The starting design is a 116-residue nanobody (VHH) modeled against an ABC transporter substrate-binding protein.

Target sequence: MKKATLILLFCCAQSFAHPHSWIEMNTYIQGNEQEITSLYMVWEFDAMTTAYMLDGEDRSDPTMLKRLANSIAENMLGHHYFTYFYQDENPIKYRKAIDPDLTLKRGKATLRFDLPLAKPVPLNSDNLKLLIFDPTYYVDMSWNSATAIHLSDNMACNIRLEKPNPTPEQMAYAMALPIDADPDEALGQLFTETVYIDCHYNE

Starting design: EVQLVESGGGLVQPGRSLTLSCAASGFTLGSALTGWYRQAPGKQRELVAAIFSRYTSYADSVKGRFTISRDNAKNSIYLQMNSLRPEDTALYYCAAADLPDRVTYWGQGTQVTVSS

The predicted pose of the binder on its target:
């Protein structure tokens, strides 16, 4: 039941049948020389997931992609846009996504949206980290490399992308989960990438 | 109906190589958690190698010798086994997990025997 919720967020609640989906992410950390103000998200869906998103849509309708983008953004609101941003392990809050947009290229949809922070985060903040993941592991969300995290030109930050390195025991545990286990409770962040952000004022 | 069918097992001399294949039908592997288990006589079944998305994991006893890979066009995973040893003798099983639905599918196994 919970496992179908996230595909419904991307596919406008049309079906519970789906492939295992993946998203390649680019994330733009926006701000100025003193503070981070928003996260701009660029999410490219695999071709099969794109096909499921478009199922039942009128591809000749020039407004279809914008309506779908708005629907996806509204559905993600209740799931924190799968985004977990922390300073010293304290959640950094953000506001509702703005300007959602969906484009198609070579059979793959790309969702773009701006995620403004509720309060700007000073660049001299310690222990900033960002995770973007589906807690049910229905959708695999990943950055290809640290270069997929982009900084505004005026920001002095170092980015480190930590990829998961699950042990054989952890992999076996995940394969043996009983049918009544909740994967977001049982697995936590086992297969989740973490971005560490170390900024300072540009002198 | 989901089926996982292993192939490529056989009798091989120590130090040689073997490639196991596992073809899935009724289930699209994609980036799903998949892997190879083995069970030697009188022993518990153990995970040998696993792949989830682009992340791989290997049992210490095979690290550096075995390589798991996936070919989504063929909906298959493979286990390249190099520098085989007699202790690698086992029935090798393919497994694929649908994590959201908590269903793990298993193949019937393919025998690998390493003897001089």
């Amino acid at each position: 039941m919970k496992k179908a919720t996230l595909i419904l967020l991307f596919c406008c609640a049309q079906s519970f049948a789906h492939p295992h989906s993946w998203i390649e992410m680019n994330t733009y950390i926006q701000g100025n020389e003193q503070e981070i103000t928003s996260l701009y998200m660029v999410w490219e869906f695999d071709a099969m997931t794109t096909a499921y998103m478009l199922d039942g849509e009128d591809r000749s309708d020039p407004t279809m992609l914008k309506r779908l983008a708005n629907s996806i953004a509204e559905n993600m609101l209740g799931h924190h846009y799968f985004t977990y941003f922390y300073q010293d392990e304290n959640p950094i809050k953000y506001r509702k996504a703005i300007d959602p947009d969906l484009t198609l290229k070579r059979g793959k949809a790309t969702l773009r949206f701006d995620l403004p922070l509720a309060k700007p985060v000073p660049l001299n903040s310690d222990n900033l980290k960002l995770l973007i993941f589906d807690p049910t592991y229905y959708v695999d969300m990943s950055w290809n490399s640290a270069t997929a995290i982009h900084l505004s030109d005026n920001m002095a930050c170092n980015i480190r992308l930590e990829k998961p390195n699950p042990t054989p025991e952890q992999m076996a545990y995940a394969m043996a989960l009983p049918i009544d286990a909740d994967p977001d409770e049982a697995l936590g962040q086992l297969f989740t990438e973490t971005v560490y952000i170390d900024c300072h004022y540009n002198e | 109906e989901v089926q996982l069918v292993e192939s490529g097992g056989g009798l091989v001399q120590p130090g040689r190589s073997l490639t196991l294949s596992c073809a899935a039908s009724g289930f699209t592997l994609g980036s799903a958690l998949t892997g190879w288990y083995r069970q030697a006589p009188g022993k518990q079944r153990e995970l040998v190698a696993a792949i989830f998305s682009r992340y791989t994991s290997y049992a210490d006893s095979v690290k550096g010798r075995f390589t798991i890979s996936r070919d989504n066009a063929k909906n298959s995973i493979y286990l390249q086994m190099n520098s085989l040893r007699p202790e690698d003798t086992a029935l090798y099983y393919c497994a694929a997990a649908d994590l959201p639905d908590r269903v793990t599918y298993w193949g019937q196994g393919t025998q690998v025997t390493v003897s001089s």

Every complex described here is a computed model, and every binding outcome is a prediction rather than a measurement. Residues are numbered sequentially along each chain, without an antibody numbering scheme.

The binder sits against a target helix and the loops around it. Binder Leu33, Tyr37, Leu47, Ala50, Ser57 and Ala97 cover the helical face bearing target Met171 and Met175. In CDR2, binder Phe52 rests against target Tyr137 and Phe191, while binder Ser53 hydrogen-bonds to target Asp140. In CDR3, binder Leu99 meets target Ala174 and Leu187, and binder Arg102 lies along the target loop around Ile179.

## Variant 1: S57R

With S57R, predicted binding is much weaker. Binder Ser57 hydrogen-bonds to the backbone of target Pro166 and lies against target Met171. The variant cannot be placed reliably on the target, so its contacts are unknown, but arginine may be too long for this site. The starting design is retained.

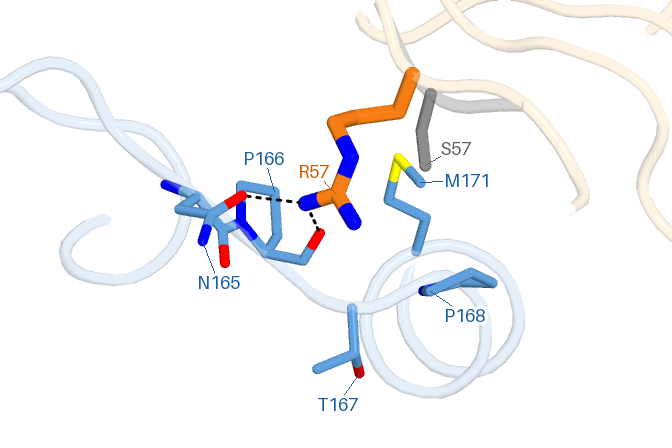
S57R beside target Pro166, Pro168 and Met171, with the old side chain gray, the new one orange and target residues blue. These views use one predicted model apiece and draw its polar contacts as dashes; the text counts only contacts that most of the models share.

## Variant 2: A97Y and R102G

Together, A97Y and R102G greatly weaken predicted binding, and neither is kept. Binder Ala97 touches target Met175, while binder Arg102 contacts target Pro178, Ile179 and Pro183 and hydrogen-bonds to the target's Ala181 backbone. No dependable complex emerges. Crowding at the helix or lost loop contacts could be responsible, but the effects cannot be separated.

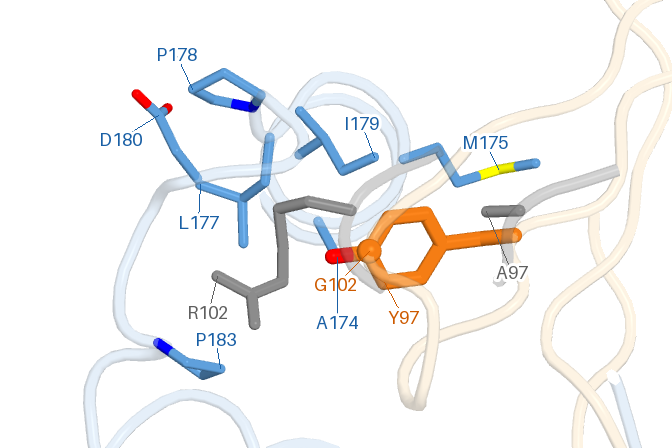
A97Y and R102G with target Met175, Pro178, Ile179 and Pro183.

## Variant 3: L33I

L33I leaves predicted binding essentially unchanged. In CDR1, isoleucine preserves leucine's contacts with target Ala174 and Met175 and adds target Phe191, while binder Tyr55 loses its packing against target Glu193. Either aliphatic side chain appears to suit this nonpolar patch, and leucine stays.

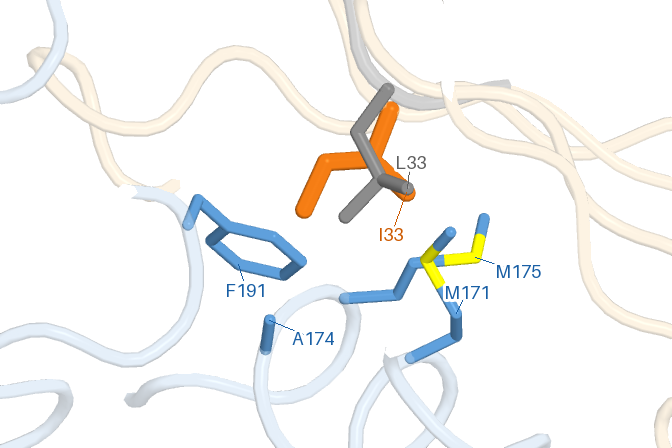
L33I with target Ala174, Met175 and Phe191.

## Variant 4: D101S

Predicted binding is stronger with D101S. Binder Asp101 in CDR3 has no consistent target contact, and serine only grazes target Ile179. Elsewhere, binder Arg54 loses its hydrogen bond to target Asn144, and binder Tyr55 its packing against target Glu193. These contacts do not explain the gain. The variant becomes the best design so far.

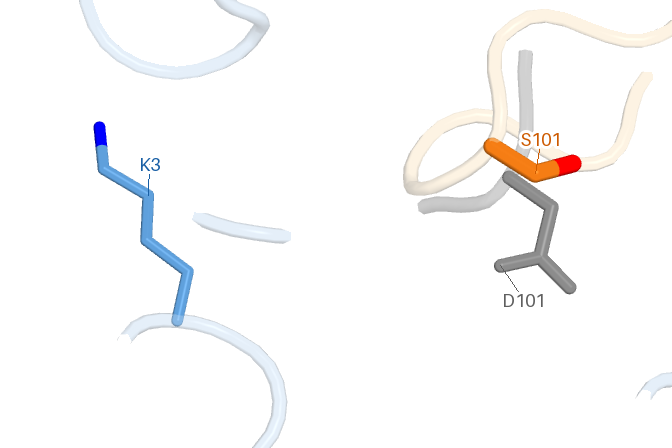
D101S with target Lys3.

## Variant 5: S57A and A97R

Adding S57A and A97R strengthens predicted binding, and both are carried forward. Binder Ala57 gives up serine's hydrogen bond to target Pro166 but fits against target Pro168 and Met171. Where alanine touched only target Met175, binder Arg97 also lies against target Leu177 and hydrogen-bonds to the target backbone at Ala174, Met175 and Leu177. Arginine plausibly suits the carbonyls exposed at the end of a helix, although neither mutation can be credited alone.

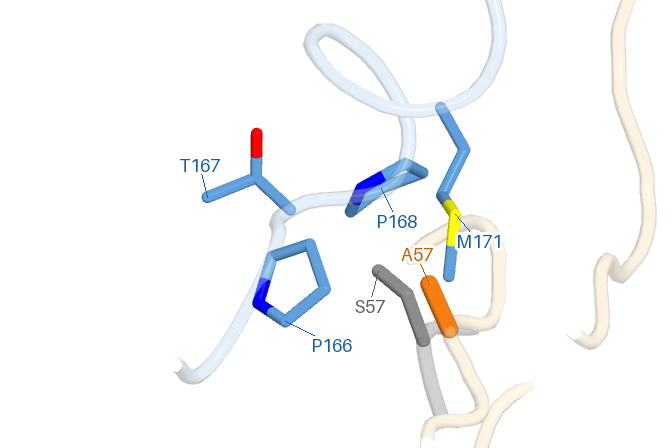
S57A with target Pro166, Pro168 and Met171.

## Variant 6: R97Y

R97Y makes predicted binding much weaker than that of the best design so far. Tyrosine contacts target Ala174, Met175 and Leu177, but of arginine's backbone hydrogen bonds only that to Leu177 remains. Binder Ala95 and Thr104 also lose their packing against target Met175. The rigid ring may fit less well than a flexible hydrogen-bond donor, and arginine is retained.

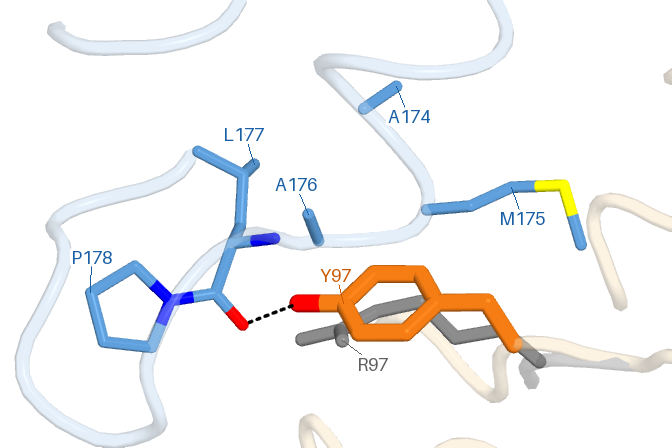
R97Y with target Ala174, Met175 and Leu177.

## Variant 7: L33N

For L33N, predicted binding is far weaker, and the mutation is discarded. Binder Leu33 rests on target Ala174 and Met175, whereas the asparagine variant has no reliably modeled position. Since isoleucine is tolerated, the likely problem is a polar amide against a nonpolar surface.

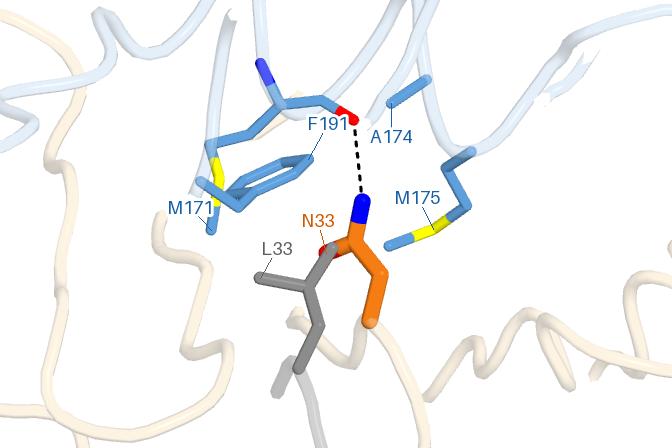
L33N with target Met171, Ala174 and Met175.

## Variant 8: L99T

L99T weakens predicted binding and is not kept. In the best design so far, binder Leu99 sits among target Tyr137, Leu187 and Phe191. Threonine only brushes target Thr136 and Tyr137, suggesting that it is too short and polar to fill this hydrophobic site.

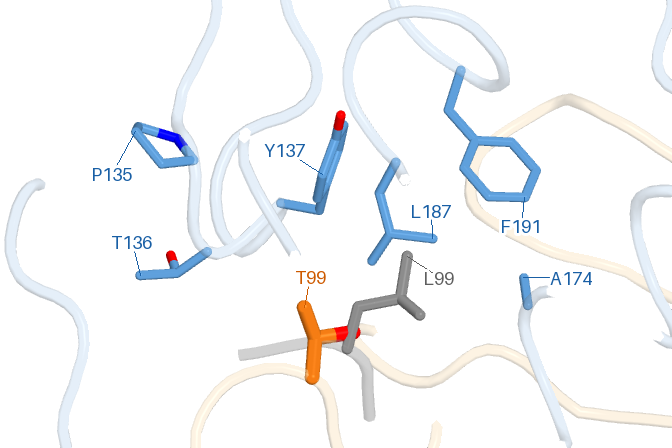
L99T with target Thr136, Tyr137, Leu187 and Phe191.

## Variant 9: Y55K

Predicted binding becomes much weaker with Y55K. Binder Tyr55 lies against target Pro164 and Pro166, while lysine makes only glancing contact with target Pro164 and Met171. Binder Ser31 also loses its contacts with target His18 and His20. An aromatic face probably matches the proline rings better than a charged chain does, and tyrosine stays.

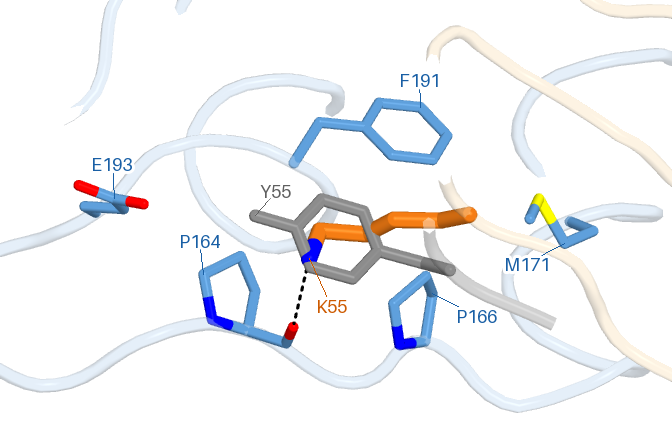
Y55K with target Pro164, Pro166 and Met171.

## Variant 10: G35L

G35L gives far weaker predicted binding. Binder Gly35 makes marginal contact with target Met175, and the leucine variant yields no trustworthy arrangement of the two proteins. Glycine may leave room that the target methionine or neighboring binder residues need. It is retained.

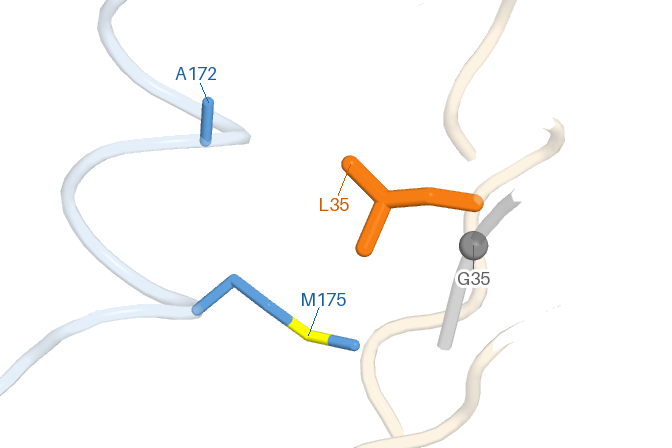
G35L with target Ala172 and Met175.

## Variant 11: R102E

After R102E, predicted binding is weaker. In the best design so far, binder Arg102 touches target Ile179 and Pro183, hydrogen-bonds to the target's Ala181 backbone and forms a salt bridge with target Asp182. Glutamate keeps only the Ile179 contact. Its shorter reach and negative charge probably suit this acidic loop poorly, and the mutation is dropped.

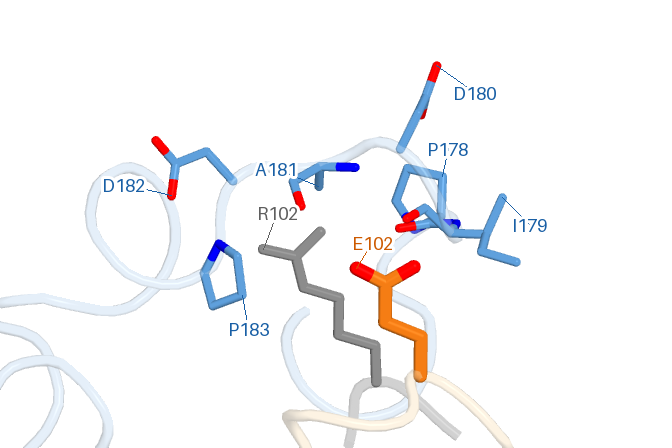
R102E with target Ile179, Ala181, Asp182 and Pro183.

## Variant 12: T56V

Predicted binding is about the same with T56V. At this CDR2 position, threonine and the similarly shaped valine both only skim target Pro166 and Met171, so the hydroxyl appears to matter little. Threonine stays.

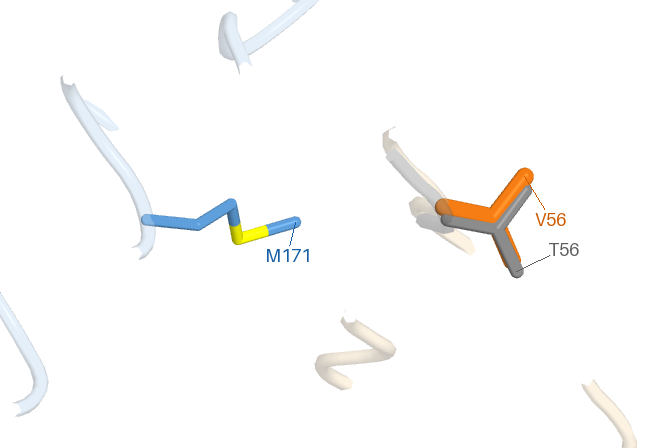
T56V with target Met171.

## Variant 13: S53R

S53R produces stronger predicted binding. Binder Ser53 hydrogen-bonds to target Asp140, whereas arginine lies against that aspartate, forms a salt bridge with it and hydrogen-bonds to the backbone of target Tyr137. Positive charge and longer reach probably both help. This variant becomes the best design so far.

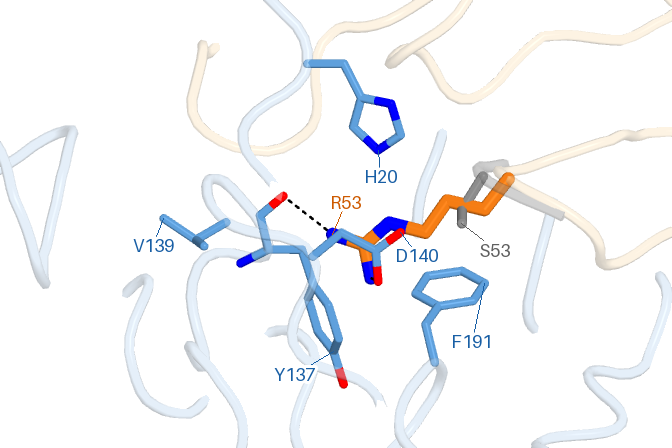
S53R with target Tyr137, Val139 and Asp140.

## Variant 14: R53M

With R53M, predicted binding weakens. Methionine contacts target Tyr137 and Asp140 but forms neither the salt bridge nor the backbone hydrogen bond. Binder Ser31 and Asp98 also lose their hydrogen bonds to target His18. Length alone seems insufficient here, and arginine is kept.

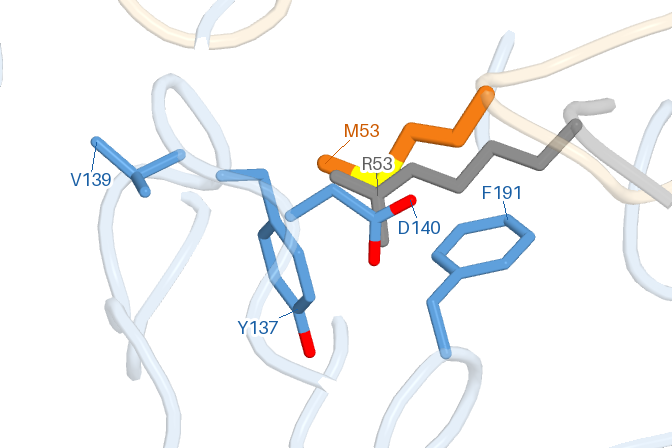
R53M with target Tyr137 and Asp140.

## Variant 15: R97Y

R97Y, now made in the design carrying S53R, again leaves predicted binding much weaker. Tyrosine preserves the packing against target Met175 and Leu177 but loses arginine's hydrogen bonds to their backbone. Binder Ala95 again loses contact with target Met175, and the binder's hydrogen bonds to target His18 disappear. Packing alone apparently cannot replace arginine, which stays.

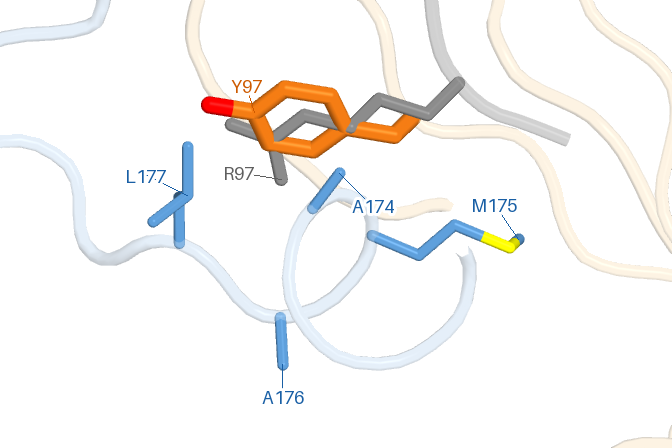
R97Y with target Met175, Ala176 and Leu177.

## Variant 16: S31R

S31R results in weaker predicted binding and is not adopted. Binder Ser31 in CDR1 touches target His20 and hydrogen-bonds to the backbone of target His18. Arginine keeps the His20 contact but bonds to the backbone of target Phe16 instead, and binder Asp98 loses its hydrogen bond to target His18. The small serine may better preserve the arrangement around this loop.

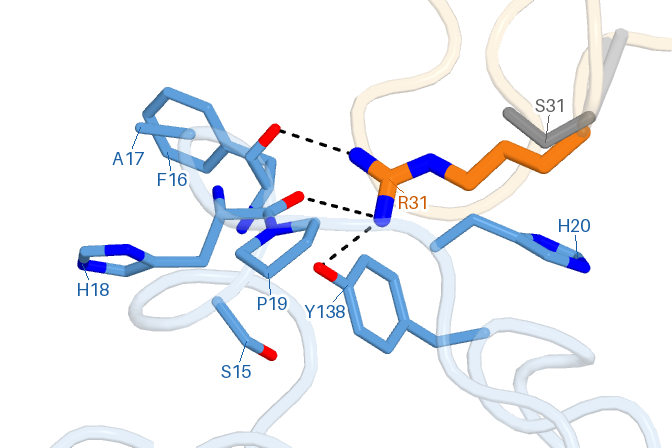
S31R with target Phe16, His18 and His20.

## Final design

The best design overall is variant 13, which carries S53R, S57A, A97R and D101S. Its predicted binding is much stronger than that of the starting design, and its interface is modeled with confidence.

Final sequence: EVQLVESGGGLVQPGRSLTLSCAASGFTLGSALTGWYRQAPGKQRELVAAIFRRYTAYADSVKGRFTISRDNAKNSIYLQMNSLRPEDTALYYCAARDLPSRVTYWGQGTQVTVSS

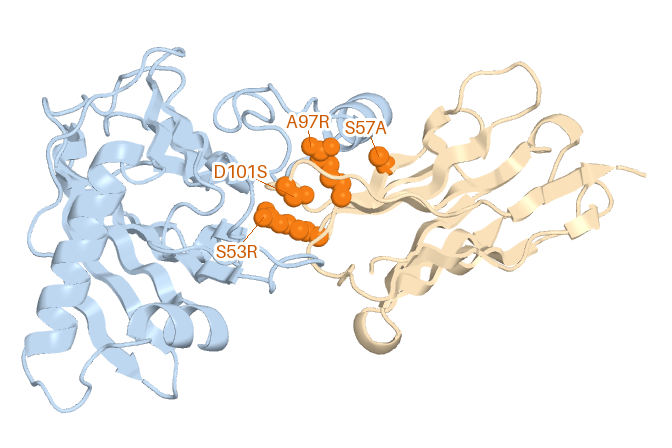
The whole final complex, with the target pale blue, the binder pale orange and side chains that differ from the start shown as orange spheres.

The predictions favor a binder that covers the target's Met171 and Met175 helix with nonpolar surface, supplied here by binder Leu33, Tyr37, Leu47 and Ala50, with small residues at binder positions 35 and 57. Binder Phe52 and Leu99 provide large hydrophobic side chains for target Tyr137 and Phe191, and tyrosine at binder position 55 suits target Pro164 and Pro166.

Around this core, the models favor arginine at binder position 53 for target Asp140, at 97 for the target backbone at the helix end, and at 102 for the target's Ile179 loop. Serine is preferred to arginine at binder position 31 and, for unclear reasons, to aspartate at 101. In the binder, the predictions argue against bulky side chains at 31, 35 and 57, polar replacements at 33 and 99, methionine at 53, lysine at 55, tyrosine at 97 and glutamate at 102.